Nanobody design against a Corynebacterium 5-formyltetrahydrofolate cyclo-ligase

The target was 5-formyltetrahydrofolate cyclo-ligase, an enzyme of folate metabolism, from Corynebacterium. The site spanned the end of a helix, nearby loops and strands, and the C-terminal tail. Every structure and binding outcome here came from computation, with nothing measured.

Target sequence: MVMQPDSANPAAQKSQQRADFSARRKAMSPADRDTANRAILAYVEQLLHSTQAQRVAAYVPGALEPGGPELVEFLHQRCAELWLPCCLPKGVLQWGQYASPATLRPGRYNIPEPPAPYYPSSILEELDLIFVPALAASAKGIRLGKGAGFYDRALEGITTATALLLFQHEYPQDIATEAHDAGCDWTITPDKLWPNECRIFLP

Starting nanobody: QVQLVESGGGLVQPGRSLRLSCAASGYTVSFLRHAWYRQAPGKQRELVASIGVSGSTEYADSVKGRFTISRDNGKNTVYLQMNSLKPEDTAVYYCNVRRPGYWGQGTQVTVSS

The two are predicted to dock like this:
């Protein structure tokens, strides 16, 4: 008999959802993942063009993550500035500019990281668009992240436009939410560029 | 080249209405968040209303039920409909798009007898 998480416990529900979505990503064939990632990048281009975004932050996708191995170079070729994260202890991110594949170096969590100089997440407020990693999201753009809280901290107080990249089955999802959760503006799946119904009241 | 041009301000009597316009060029308005802010003399700039990419809206408590933010994607323009105006609504109103450094020059609204 499969034990179901307590529906009144958002942390337990989120933990189960993370496991489920991670397993589904691992189960995708490489061909299906490549096809999905090409479709995602076409919508990334549409979003860049329609917003005229020139200064952009993104993540470096892992082997199984949406956006795929071409995302960083795809953005670099289309934007004047590309900013990538550096992981610090206690779930804190800093940011450095991407220059080329040769300047990336191994990071704290085996994620390629940009070279110095590094800036705190307040730099994100100076950018045009931020691509944010997630495992799934609701129609309000509330993310299910990997659980370490890096982006929750980095995006606190940030008003710059945000977009999620997700595979088709990861959006929209019923994500356990808390009253203060903010949502991202856009979600890109292989079949559509989705405007999220996010909370937008800002100081 | 991104530009925001506000218009529609003026002098009106209490209880009357105005519609502010924020004409955008250089990008598509439906793809970014927009907001109206206002600043009265001697006060800090405050958020009045905002509209998200989905069309969802938020309002300051002082204007709820009286003001409506909207957009016309065909004209690439964001609006603020201001009804039942009060003297305390007197301010310079600014249109903002969620990009650094992109504000309009402001339009004056004066509500007095």
């Amino acid at each position: 008999m499969v034990m179901q998480p307590d529906s009144a416990n958002p942390a337990a529900q989120k933990s189960q959802q993370r496991a489920d979505f991670s397993a589904r990503r691992k189960a995708m064939s490489p061909a299906d993942r490549d096809t999905a990632n090409r479709a995602i990048l076409a919508y990334v281009e549409q979003l860049l063009h329609s917003t005229q975004a020139q200064r952009v932050a993104a993540y470096v996708p892992g082997a199984l993550e949406p956006g795929g191995p071409e995302l960083v170079e795809f953005l670099h070729q289309r934007c004047a500035e590309l900013w990538l994260p550096c992981c610090l202890p206690k779930g804190v991110l800093q940011w450095g500019q991407y220059a080329s594949p040769a300047t990336l170096r191994p990071g704290r969590y085996n994620i390629p990281e940009p070279p110095a100089p590094y800036y705190p997440s307040s730099i994100l407020e100076e950018l045009d668009l931020i691509f944010v990693p997630a495992l799934a999201a609701s129609a309000k753009g509330i993310r299910l992240g990997k659980g370490a809280g890096f982006y929750d901290r980095a995006l606190e107080g940030i008003t710059t436009a945000t977009a999620l990249l997700l595979f088709q089955h990861e959006y929209p999802q019923d994500i356990a939410t808390e009253a203060h959760d903010a949502g991202c503006d856009w979600t890109i799946t292989p079949d559509k560029l989705w405007p999220n119904e996010c909370r937008i009241f800002l100081p | 080249q991104v530009q925001l041009v506000e218009s529609g301000g003026g002098l009106v009597q209490p209880g009357r209405s105005l519609r502010l316009s924020c004409a955008a060029s250089g990008y598509t308005v439906s793809f970014l968040r927009h907001a109206w802010y206002r600043q009265a003399p001697g006060k800090q700039r405050e958020l009045v209303a905002s509209i998200g990419v989905s069309g969802s809206t938020e309002y300051a408590d002082s204007v709820k039920g009286r003001f409506t933010i909207s957009r016309d994607n065909g004209k690439n323009t964001v609006y603020l409909q201001m009804n039942s105006l009060k003297p305390e609504d007197t301010a310079v109103y600014y249109c903002n798009v969620r990009r650094p450094g992109y504000w309009g020059q402001g339009t004056q609204v004066t509500v007095s007898s």

Numbering ran sequentially along each chain, without an antibody scheme. Each mutant was made from and compared with the template, the leading design at that point, and all mutations were in the nanobody.

Changing threonine 28 to valine in CDR1 and serine 50 to arginine in CDR2 gave a predicted gain. Val28 kept a backbone hydrogen bond with the target's Ser50 and added packing against it. The long Arg50 side chain reached beyond the target's Ile200 to Leu202. Either added contact could have helped, and both mutations entered the template.

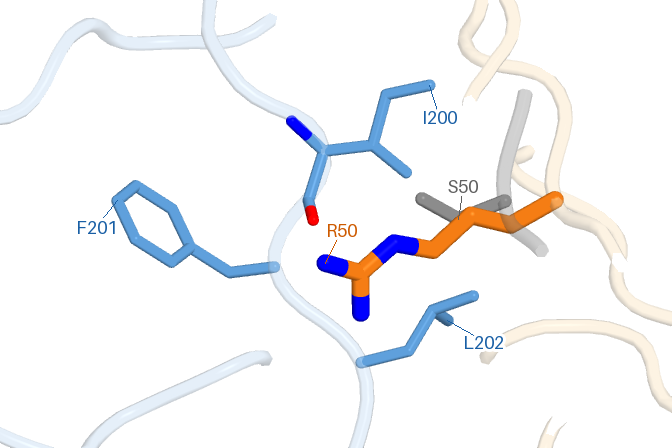
Serine 50 to arginine near target Ile200, Phe201 and Leu202, with the old side chain gray, the new one orange and target residues blue. These views use one predicted model apiece and draw its polar contacts as dashes; a bond that most other predictions lack is treated as absent in the text.

Arginine 50 to asparagine with glutamate 58 to tyrosine, both in CDR2, was strongly disfavored by the calculation. Asn50 gave up the target's Ile200 and Leu202 and only grazed Thr159, while Tyr58 lost the glutamate's contact with Ile200. The nanobody shifted, and its Arg98 lost a hydrogen bond to target Thr159. Releasing the tail probably let the pose slip.

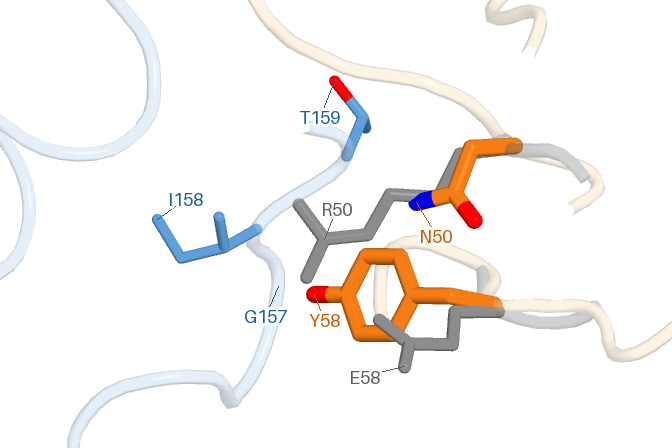
Glutamate 58 to tyrosine and arginine 50 to asparagine, superimposed near target Gly157, Ile158 and Thr159.

A mutant taking phenylalanine 31 and arginine 33 to tyrosine in CDR1 was far less likely to bind, by the model. No reliable pose emerged. Phe31 had nestled among the target's Leu47, Ser50, Thr51, Trp186 and Leu193, and Arg33 had formed a salt bridge with target Asp185. An added hydroxyl may have suited that largely nonpolar patch poorly, and tyrosine could not replace the arginine's charge.

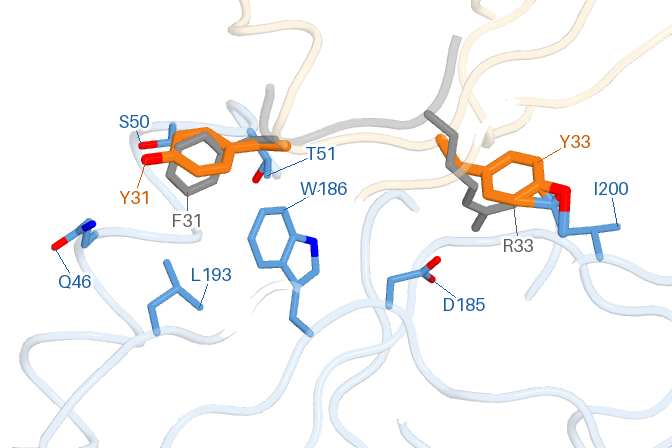
Phenylalanine 31 and arginine 33 to tyrosine, with target Ser50, Thr51, Asp185, Trp186 and Leu193.

Arginine 50 back to serine, with arginine 99 to glycine and proline 100 to arginine in CDR3, was expected to help. Arg100 took over the salt bridge to target Asp128 from Arg99 and hydrogen-bonded to the backbone of Thr51 and Asp128, where proline had offered only packing. Gly99 made little contact but may have let the loop adjust. The nanobody's Ser50 retained target Ile200, while its Arg98 lost bonds to Glu125 and Thr159. All three mutations were carried forward.

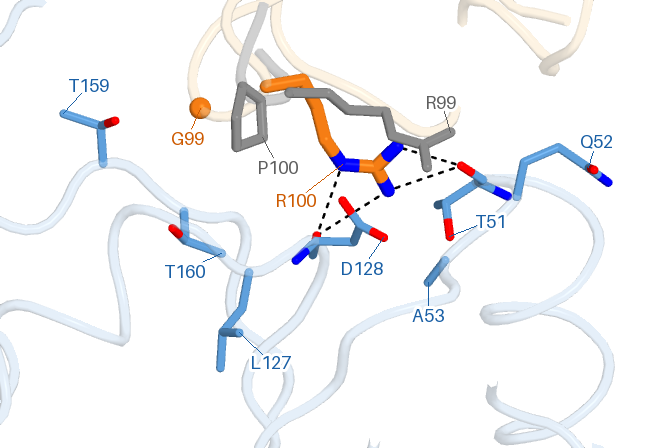
Proline 100 to arginine and arginine 99 to glycine, near target Thr51, Gln52, Leu127 and Asp128.

A large predicted loss followed histidine 34 to asparagine in CDR1 with valine 53 to proline in CDR2. Neither residue at 34 held a lasting contact. Val53 had rested against the target's Asp185, Trp186 and Pro195, but proline kept only Trp186, and the nanobody's Arg33 lost its bonds to Asp185 and Thr159. Proline's rigid ring may have distorted the loop, though an indirect effect from position 34 remained possible.

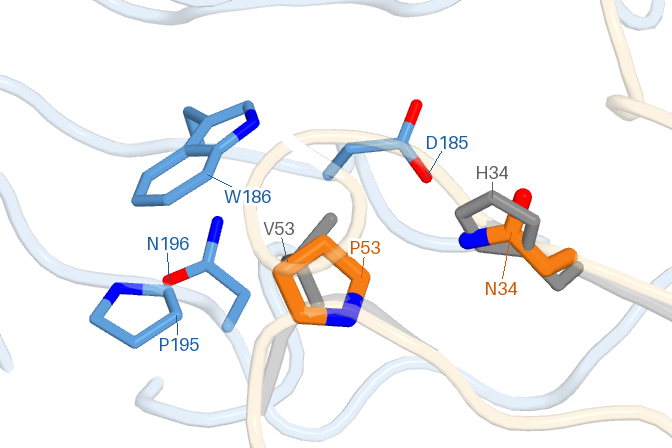
Valine 53 to proline and histidine 34 to asparagine, with target Asp185, Trp186 and Pro195.

With serine 54 to alanine and serine 56 to threonine in CDR2, the nanobody was predicted to bind more tightly. Ala54 stayed against the target's Pro195 and Glu197 but lacked serine's hydrogen bond to the Asn196 backbone. Position 56 traded a glancing contact with target Ile200 for others with Glu197 and Cys198. These contacts did not explain the gain. This mutant became the template.

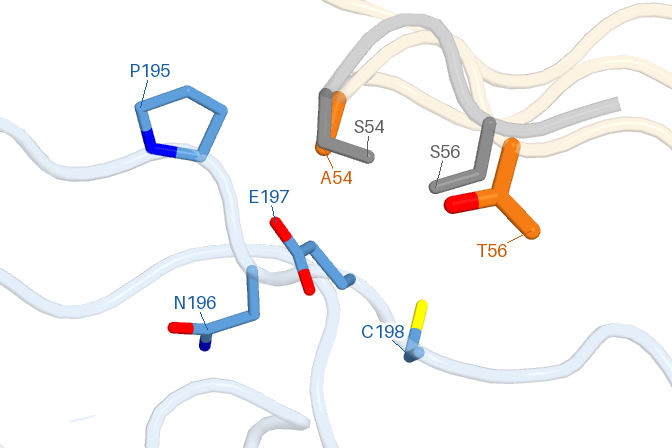
Serine 54 to alanine and serine 56 to threonine, beside target Pro195, Asn196, Glu197 and Cys198.

Phenylalanine 31 to isoleucine with glutamate 58 to alanine was expected to hurt badly. The model could not place this mutant reliably. Isoleucine probably filled the patch beside target Trp186 less well than a flat ring. Alanine could make neither the salt bridge to target Arg199 nor a side-chain hydrogen bond to the Ile200 backbone, so either mutation could have been responsible.

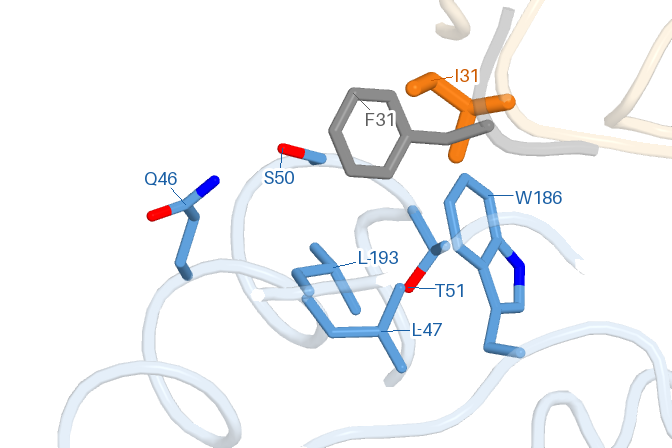
Phenylalanine 31 to isoleucine, among target Leu47, Ser50, Thr51, Trp186 and Leu193.

The mutant carrying valine 53 to isoleucine and arginine 100 to asparagine was predicted to bind much more weakly. Ile53 met the same target residues as valine had. Asn100 hydrogen-bonded to the target's Glu125 and Thr159 in place of Thr51 and Asp128, and the nanobody's Glu58 lost its salt bridge to Arg199. The missing positive charge seemed the likelier cause, although it was not tested alone.

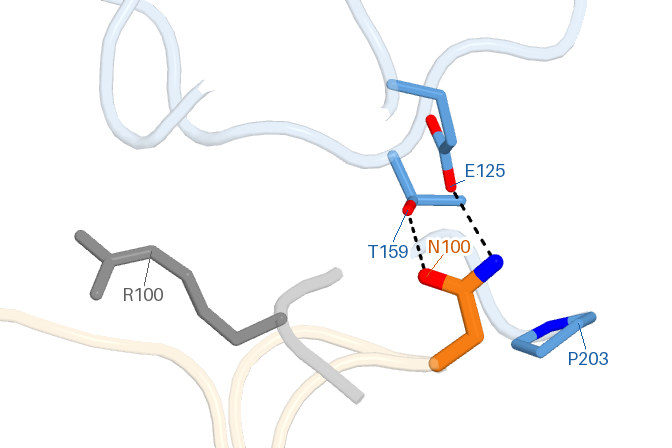
Arginine 100 to asparagine, superimposed near target Glu125, Thr159 and Pro203.

The calculation heavily disfavored leucine 32 to glutamate in CDR1 with glycine 52 to threonine in CDR2. Glu32 still lay against target Thr51, and Thr52 made fuller contact with Ile200. However, the nanobody's Phe31 lost Thr51 and its backbone hydrogen bond to Trp186, and its Arg33 left Ile200 for Ala161. The new charge or the added bulk may have nudged CDR1 out of place.

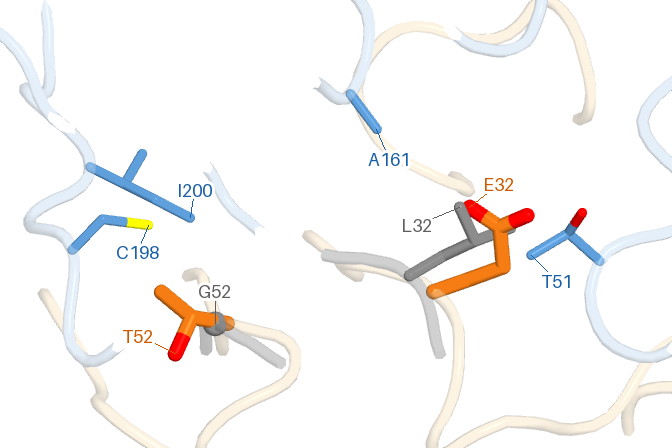
Leucine 32 to glutamate and glycine 52 to threonine, near target Thr51, Ala161, Cys198 and Ile200.

Serine 30 to aspartate in CDR1 with isoleucine 51 to leucine in CDR2 left predicted binding about the same. Asp30, like serine, only brushed target Trp186, and Leu51 lost a faint contact with Ile200. Both positions were peripheral, which may explain the tolerance, although the nanobody's Phe31 lost contact with the target's Leu47 and Thr51. The template was kept.

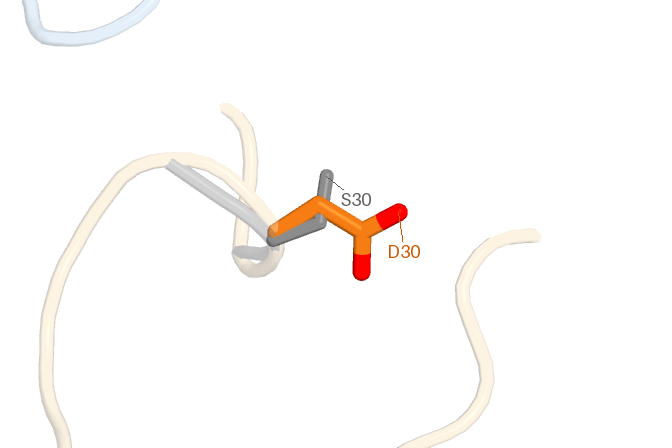
Serine 30 to aspartate, with no target residue near enough to draw.

Combining arginine 33 to threonine, valine 53 to tryptophan and, in CDR3, tyrosine 102 to histidine produced a steep predicted loss. No dependable pose was found. Threonine lacked the reach and charge to pair with target Asp185, and tryptophan may have been too bulky for valine's place beside Trp186 and Pro195. Tyr102 had made no persistent contact.

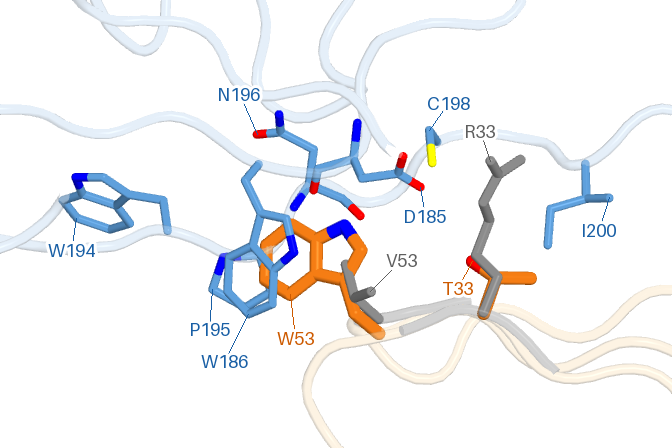
Arginine 33 to threonine and valine 53 to tryptophan, overlaid on the template pose near target Asp185, Trp186 and Pro195.

Valine 53 to threonine, alanine 54 to glycine and threonine 56 to arginine together made binding far less likely, by the model. The pose was uncertain. Threonine put a hydroxyl where valine had met the target's Trp186 and Pro195, and glycine removed the methyl beside Pro195 and Glu197. Both may have loosened CDR2, while the effect of a long, charged residue at the marginal position 56 was unclear.

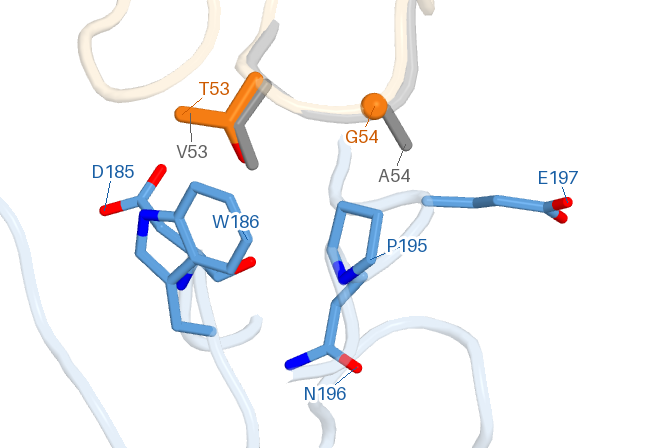
Valine 53 to threonine and alanine 54 to glycine, overlaid on the template pose near target Trp186, Pro195 and Glu197.

Tyrosine 27 to serine with arginine 33 to glutamine, both in CDR1, was predicted to bind far more weakly. The model settled on no trustworthy arrangement. Serine removed the ring that had leaned on target Thr51, and glutamine, though polar, could not form a salt bridge with Asp185. This again suggested that Arg33 mattered, without isolating it.

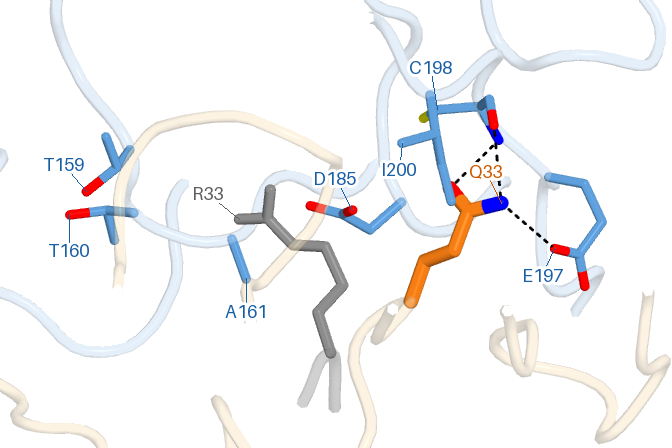
Arginine 33 to glutamine, near target Thr159, Asp185 and Ile200.

Alanine 54 to valine with glutamate 58 to tyrosine was strongly disfavored by the calculation. Val54 added contact with target Asn196, and the nanobody's Thr56 gained a hydrogen bond to Glu197. But Tyr58 only skimmed target Phe201, giving up the bonds to Arg199 and Ile200, and the nanobody's Arg33 and Val53 lost packing. The new contacts apparently could not offset these losses.

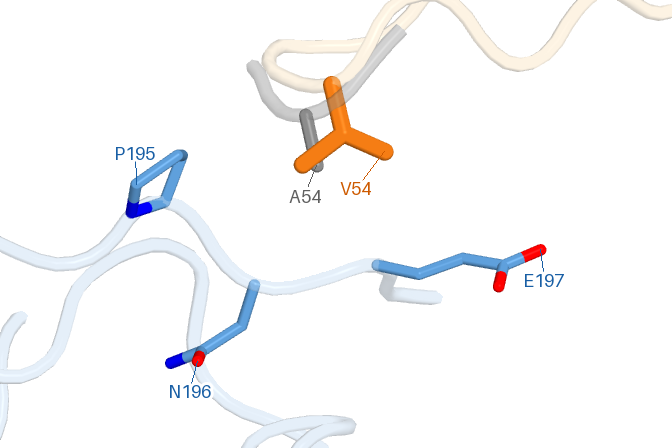
Alanine 54 to valine, beside target Pro195, Asn196 and Glu197.

For alanine 54 to aspartate with arginine 100 to proline, the predicted loss was large. Asp54 added contact with target Asn196 but brought a negative charge near Glu197. Pro100 made no salt bridge and only grazed the target's Glu125, Leu127 and Asp128. Earlier templates had carried proline here alongside Arg99, so having neither arginine to pair with Asp128 may have been the problem.

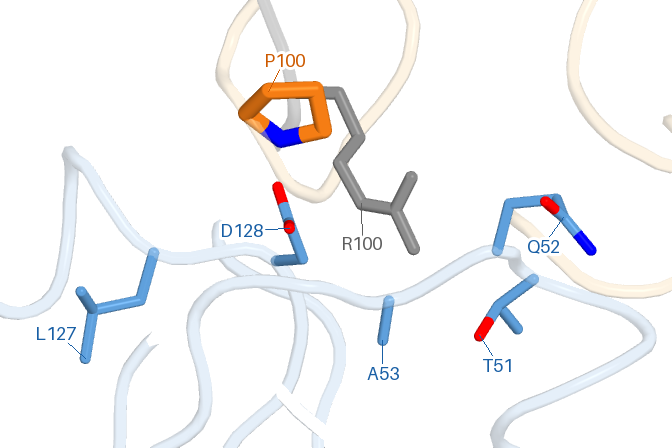
Arginine 100 to proline, near target Thr51, Gln52, Leu127 and Asp128.

The best design overall was the template carrying threonine 28 to valine, serine 54 to alanine, serine 56 to threonine, arginine 99 to glycine and proline 100 to arginine. It had a confidently modelled interface and was predicted to bind far more tightly than the starting nanobody.

Final nanobody: QVQLVESGGGLVQPGRSLRLSCAASGYVVSFLRHAWYRQAPGKQRELVASIGVAGTTEYADSVKGRFTISRDNGKNTVYLQMNSLKPEDTAVYYCNVRGRGYWGQGTQVTVSS

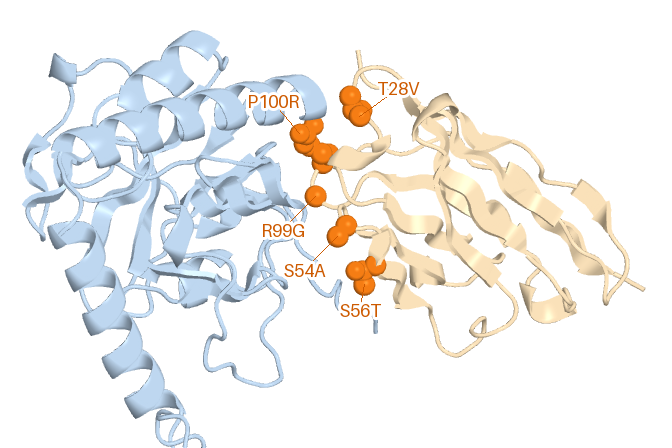
The final complex, with the target pale blue, the nanobody pale orange and side chains differing from the start as orange spheres.

The predictions favored a nonpolar center supported by matched charges, although mutations always came in groups and individual roles were inferred. The center wanted phenylalanine at nanobody position 31, against the target's Leu47, Trp186 and Leu193, and a compact valine at 53, against Trp186 and Pro195. The nanobody's Tyr27, Val28 and Leu32 covered the target's helix end. The favored charges were nanobody Arg33 for target Asp185, Glu58 for Arg199, and a CDR3 arginine, at 100 in the best design, for Asp128. Small residues suited nanobody positions 52 and 54, while 30 and 51 tolerated change. The calculations argued against removing those charges, replacing Phe31 or Val53 even with similar residues, and adding an acid at 32 or 54.